The binder covers a largely helical surface on a DUF559 domain-containing protein from Alphaproteobacteria. This patch mixes charged and hydrophobic side chains and runs out to the target's C-terminal tail.

Target sequence: MPRQRPPDPPVTRARRLRQSASYPETRAWQTLRRLRAHGFPVRRQHPLAGYTVDFAIARARLVIEVDGPAHQGETQQMEDAARDRALEARGWQVLRVDTETACDADALWALVCERLGL

The binder is an antibody Fv with a heavy chain (HC) and a light chain (LC), each numbered sequentially rather than by an antibody scheme.

Starting design: VH: EVQLVESGGGLVKPGGSLRLSCAASGFRFNDETMNWVRQAPGKGLEWVGRIRSKLLSSPTDYAAPVKGRFTISRDDSKNTLYLQMNSLKSEDTAVYYCTTVRWTASSSEVTSYWGQGTLVTVSS VL: QSVLTQPPSVSGAPGQRVTISCTGSSSNKFDPFFVYWYQQLPGTAPKLIIYGNKKPQSGVPDRFSASKSGPSASLAITGLQAEDEADYYCQSLDFSLGDAYVFGTGTKVTVL

Here is the predicted structure of the unmutated complex.
């Protein structure tokens, strides 16, 4: 009898989602992954509070979200605010960055350093 | 308008102690990392230390020349930063600044804010 | 102890270009991605003019620019004006000391 594969664990699902990340998120990752050397490991496409967040820094309870042009609509902004309140209710800060900042390593580094006290 | 105002500077003998204060207004003090920077007369800037935000559990870091002698603390209810200086030496003579950097989302830039400084003189 | 070395002074006539170097004692001890520049006018507190290696703060004239090349960072002032006469400091992060901030030794700019 062929063995049936069990469902993927949450960690494996997160790995697959990272492989489909957008270009601005990929650019942001190249900057943010450097934070590990400063004691702040970063997880990408991380499951949190029933959502999948672009980046999570657990030691700082910080979420970083890259907002594309689609995040400019009124409906999307209301959904983002509800998501942010849910994460904040669980003790997380949410830092939203536009695609221009996400792709600008110097700006993104300055922003996260300010938040992390570096 | 962001304001930082240092106080508590003065003349003190070697081996003595002094406590500096920095009153902050115009921003959410609880959310920000605060720094002390000093400048000896006619000399350059020297970082003294920092205290991070409450969200990060307010850890402190110090420059090597002051570690073990100086203590940074904050009172978030009073929007006030402190520098307790013990075992003072003549080389601690400087103007002491409190300072912070903040990201401004509307302009997408880092901005720094500095007080006007308070003079500490360590002399016999 | 970690040191960011700057020339003690540079000078130029009005309208000329001056540059200020900022070099670590070992380029591997400092984060080259994290260089800030401060201007200190006589009798005043310092003011941030460049952050994140090369990004000017709002209100900083276009004649101010910064870059890095290998182990060194550089601030350039073109079209030098009398109001640019000040002390200039670079600042970076020293990995070897638990991410301590380190200021450069400072450069006095004189307008002739």
């Amino acid at each position: 009898m062929p063995r049936q594969r069990p469902p993927d664990p949450p960690v494996t699902r997160a790995r697959r989602l990272r492989q489909s990340a957008s270009y601005p998120e990929t650019r942001a990752w190249q900057t943010l992954r450097r934070l590990r050397a400063h004691g702040f490991p970063v997880r990408r496409q991380h499951p949190l509070a029933g959502y999948t967040v672009d980046f999570a820094i657990a030691r700082a309870r910080l979420v970083i979200e890259v907002d594309g042009p689609a995040h400019q609509g009124e409906t999307q902004q209301m959904e983002d605010a509800a998501r942010d309140r849910a994460l904040e209710a669980r003790g997380w800060q949410v830092l939203r960055v536009d695609t221009e900042t996400a792709c600008d390593a110097d700006a993104l580094w300055a922003l996260v350093c300010e938040r992390l006290g570096l | 308008e962001v304001q930082l105002v240092e106080s508590g500077g003065g003349l003190v003998k070697p081996g003595g102690s002094l406590r500096l204060s920095c009153a902050a207004s115009g921003f959410r003090f609880n959310d920000e990392t605060m720094n002390w920077v000093r400048q000896a007369p006619g000399k350059g800037l020297e970082w003294v230390g920092r205290i991070r935000s409450k969200l990060l559990s307010s850890p402190t870091d110090y420059a090597a020349p002051v570690k073990g002698r100086f203590t940074i603390s904050r009172d978030d209810s009073k929007n006030t930063l402190y520098l307790q200086m013990n075992s003072l030496k003549s080389e601690d003579t400087a103007v002491y600044y409190c300072t912070t950097v903040r990201w401004t989302a509307s302009s997408s830039e880092v901005t720094s804010y500095w007080g006007q400084g308070t003079l500490v003189t360590v002399s016999s | 102890q970690s040191v960011l070395t700057q020339p003690p002074s540079v000078s130029g006539a009005p309208g000329q270009r001056v540059t200020i170097s900022c070099t670590g004692s070992s380029s591997n001890k400092f984060d080259p991605f994290f260089v800030y520049w401060y201007q200190q006018l006589p009798g005043t507190a310092p003011k941030l003019i460049i952050y994140g290696n090369k990004k000017p703060q709002s209100g900083v004239p276009d004649r101010f620019s910064a870059s890095k090349s290998g182990p060194s960072a550089s601030l350039a002032i073109t079209g030098l004006q009398a109001e640019d006469e000040a002390d200039y400091y670079c600042q970076s992060l020293d990995f070897s000391l638990g991410d301590a901030y380190v200021f450069g030794t400072g450069t006095k700019v004189t307008v002739l």

The structures and effects on binding described here all come from computation, not experiment. Each mutant is compared with the reference, meaning the best design so far.

## HC S108R

What does S108R do in the third HC binding loop?

Result: Computed binding goes up, and this mutant becomes the reference. HC Ser108 only grazes target Thr101, whereas arginine forms salt bridges with target Asp98 and Glu100 and lies against the latter. A long, positive side chain probably helps by reaching an acidic patch that serine cannot.

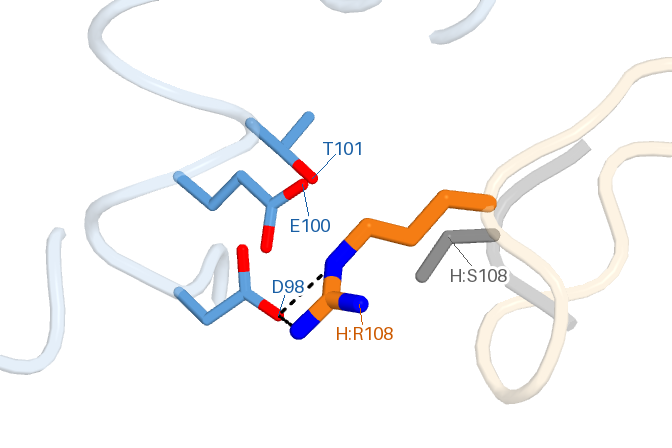
HC S108R near target Asp98, Glu100 and Thr101, with the old side chain gray, the new one orange and target residues blue. Here and below, any dashes link polar atoms that lie close in one sampled model; a bond that most other predictions lack is treated as absent in the text.

## LC Y101P

How does the third LC loop respond to Y101P?

Result: Computed binding drops sharply. LC Tyr101 rests against target Leu118 and hydrogen-bonds to its backbone, while proline makes no lasting contact. HC Arg52 also loses its hydrogen bond to the target's Leu116 backbone. Either the missing contacts or proline's constraint on the loop could be responsible.

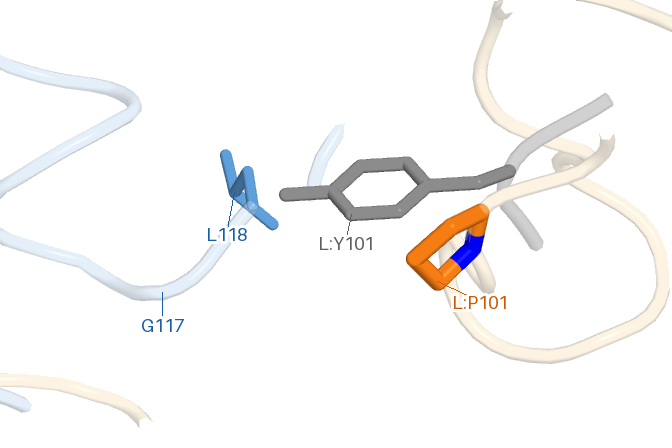
LC Y101P with target Gly117 and Leu118.

## LC D99Y

What happens when D99Y replaces an acid in the same loop with an aromatic ring?

Result: Computed binding goes down a long way. Like LC Asp99, the tyrosine hydrogen-bonds to target His38 and touches both His38 and Leu118, so local contacts do not explain the fall. Elsewhere, LC Lys54 loses its salt bridge to target Asp106, and HC Trp103 loses contact with target Glu114. The bulkier ring may shift how the antibody sits.

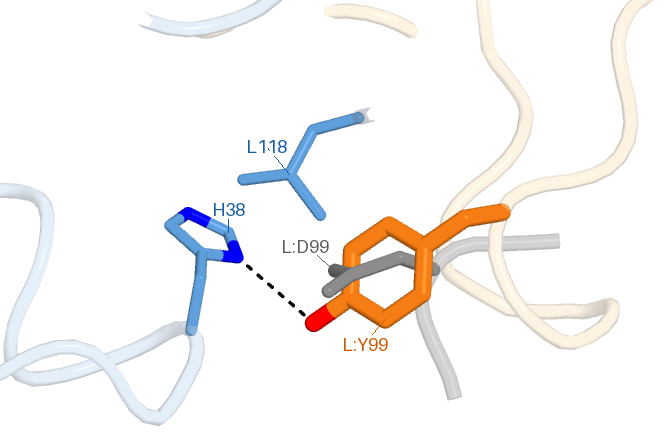
LC D99Y beside target His38 and Leu118.

## HC R52P

What is the effect of R52P in the second HC loop?

Result: There is a steep fall in computed binding. In the reference, HC Arg52 hydrogen-bonds to the backbone of target Leu116 and Gly117 and leans on Gly117. The mutant cannot be placed reliably on the target, so its contacts are unknown. Proline cannot donate those hydrogen bonds, however, and may also distort the loop.

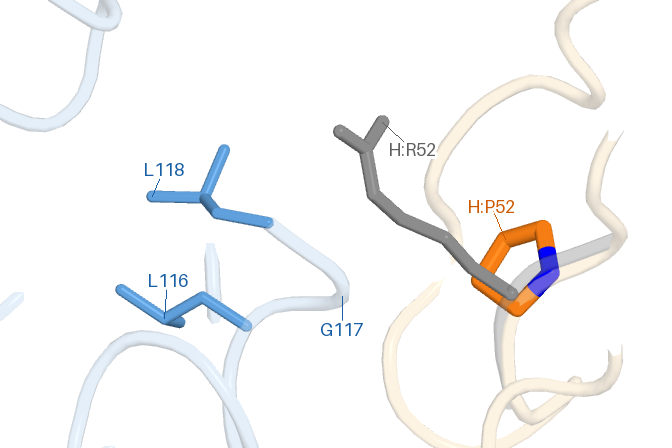
HC R52P laid onto the earlier design's pose, with target Leu116, Gly117 and Leu118.

## HC W103F

What does a smaller ring, through W103F, do in the third HC loop?

Result: Computed binding goes down. HC Trp103 spreads across target Thr101, Ala107, Leu111 and Glu114, but phenylalanine reaches only Leu111. It seems to give up coverage without offering any polar interaction in return.

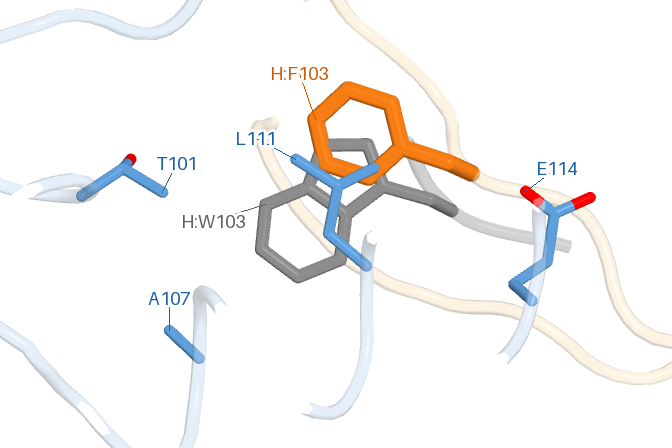
HC W103F among target Thr101, Ala107, Leu111 and Glu114.

## HC L56P

Back in the second HC loop, how does L56P fare?

Result: The substitution lowers computed binding. HC Leu56 nestles against target Ala60 and Leu116, whereas proline holds no consistent contact. HC Trp103 also parts from target Ala107. Lost hydrophobic packing is a plausible cause, though a change in loop shape could contribute.

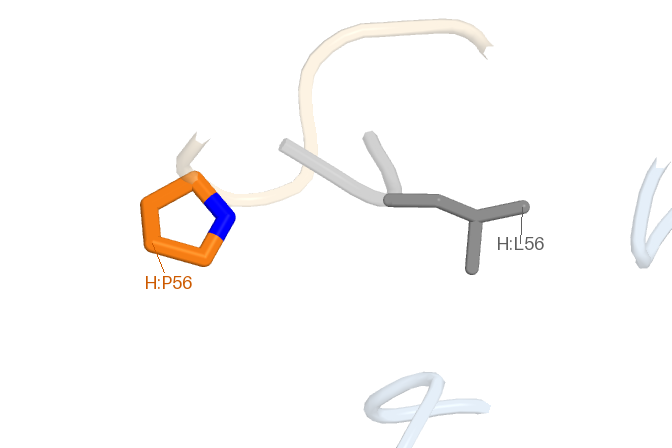
HC L56P, with the old binder laid onto the new pose and no target residue near enough to draw.

## HC W103N

What if W103N puts a small polar side chain in place of tryptophan?

Result: Computed binding holds about level, and the reference keeps HC Trp103. Asparagine gives up target Thr101 and Ala107 but still touches Leu111 and Glu114, adding hydrogen bonds to the Leu111 backbone and to Glu114. These bonds may compensate for the smaller surface in a way that phenylalanine cannot.

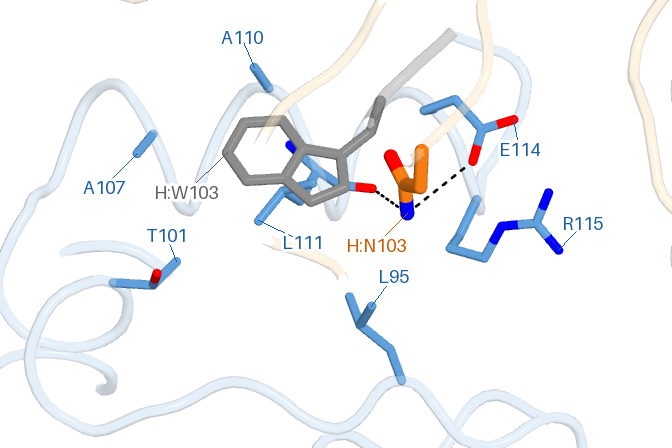
HC W103N with nearby target residues, including Thr101, Ala107, Leu111 and Glu114.

## LC F95L

What comes of trading a ring for a branched side chain with F95L?

Result: Computed binding rises, and LC Leu95 joins HC Arg108 in the reference. In this part of the third LC loop, phenylalanine and leucine both sit against target His38. Elsewhere, LC Asp31 loses contact with target Trp109. Leucine may fit more comfortably, but the contacts do not explain the gain.

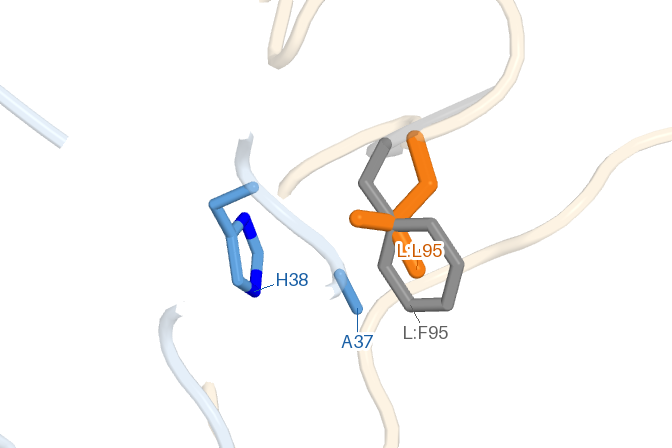
LC F95L next to target Ala37 and His38.

## LC N28S

How does N28S play out in the first LC loop?

Result: Computed binding is essentially unchanged, so the substitution is not kept. Neither asparagine nor serine stays in contact with the target, which probably explains the indifference.

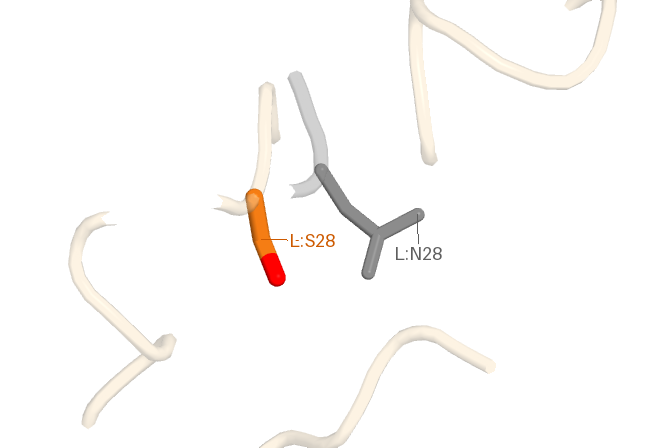
LC N28S, with no target residue close enough to show.

## HC L55G

What follows when L55G removes a side chain from the second HC loop?

Result: Computed binding hardly moves, and the reference stands. HC Leu55 lies against target Gln93, while glycine merely brushes Ala60 and Gln93. Leucine's contact with this polar neighbour appears to contribute little.

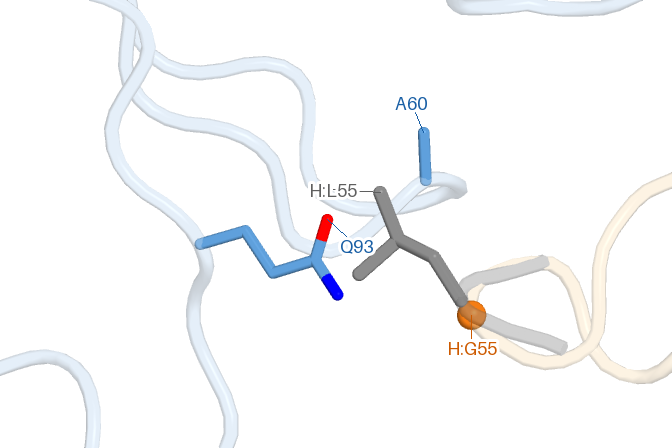
HC L55G near target Ala60 and Gln93.

## HC T33S

What does trimming a methyl group with T33S do in the first HC loop?

Result: Computed binding stays about the same, and threonine remains. HC Thr33 rests on target Gly117, which serine only skims. Meanwhile, HC Trp103 gains a backbone hydrogen bond to target Glu114. The methyl group may matter little, or the changes may cancel.

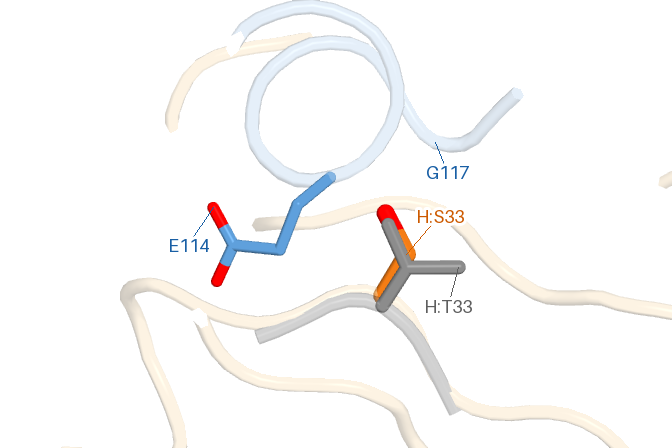
HC T33S with target Glu114 and Gly117.

## LC Y101V

How does Y101V compare with the reference's tyrosine?

Result: Computed binding is roughly steady, and LC Tyr101 stays. Like proline, valine loses both the packing and the backbone hydrogen bond with target Leu118. Those losses alone are therefore unlikely to explain proline's large penalty, which more probably reflects its effect on the loop backbone.

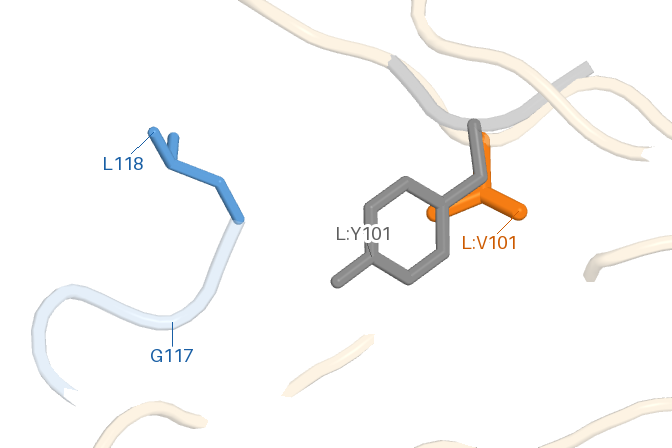
LC Y101V beside target Gly117 and Leu118.

## HC L55I

What happens when L55I moves the side chain's branch point?

Result: There is no clear change in computed binding, so leucine is retained. Isoleucine touches target Gln93 just as HC Leu55 does. Together with the glycine mutant, this suggests a permissive position.

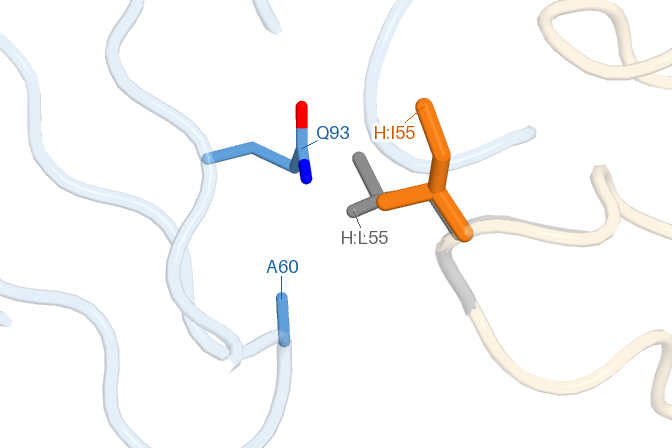
HC L55I with target Ala60 and Gln93.

## LC G52S

What does adding a small polar side chain with G52S do in the second LC loop?

Result: Computed binding goes up, making this mutant the reference. LC Gly52 scarcely reaches target Asp106, whereas serine sits against it and hydrogen-bonds to its backbone. That short polar link probably helps, although contacts also shift elsewhere. HC Leu55 meets target Arg115, HC Leu56 meets target Phe40, and HC Trp103 gains a backbone hydrogen bond to target Glu114, while HC Arg52 loses its bond to target Leu116.

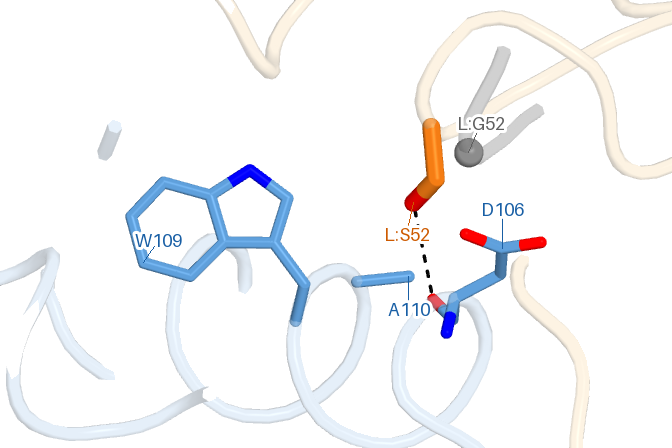
LC G52S near target Asp106, Trp109 and Ala110.

## The final design

The best design combines HC S108R + LC F95L + LC G52S. Its computed binding is far above that of the start, and its interface is predicted with confidence.

Final sequence: VH: EVQLVESGGGLVKPGGSLRLSCAASGFRFNDETMNWVRQAPGKGLEWVGRIRSKLLSSPTDYAAPVKGRFTISRDDSKNTLYLQMNSLKSEDTAVYYCTTVRWTASSREVTSYWGQGTLVTVSS VL: QSVLTQPPSVSGAPGQRVTISCTGSSSNKFDPFFVYWYQQLPGTAPKLIIYSNKKPQSGVPDRFSASKSGPSASLAITGLQAEDEADYYCQSLDLSLGDAYVFGTGTKVTVL

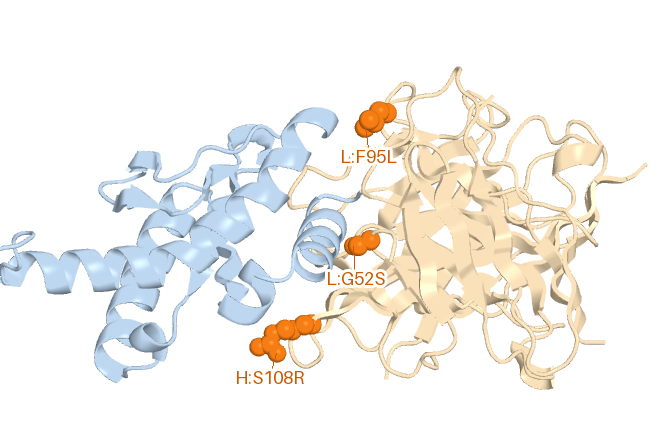
The final complex, with the target pale blue, the binder pale orange and the side chains from HC S108R + LC F95L + LC G52S as orange spheres.

## What this target wants

The predictions favor positive charge facing the target's acids: HC Arg108 reaches Asp98 and Glu100, while the untested LC Lys54 and Lys55 pair with Asp106 and Asp104. They also favor hydrogen bonds to the target's backbone, from LC Ser52 to Asp106 and from HC Arg52 to Gly117.

Leucine suits HC position 56, against target Phe40, Ala60 and Leu116, and LC position 95, against target His38. HC position 103 accepts either broad tryptophan or hydrogen-bonding asparagine, both of which engage target Leu111 and Glu114. HC positions 33 and 55 and LC position 28 tolerate the substitutions tried, and LC position 101 accepts valine.

The predictions argue against phenylalanine at HC position 103, tyrosine in place of LC Asp99, and proline at HC positions 52 and 56 or LC position 101.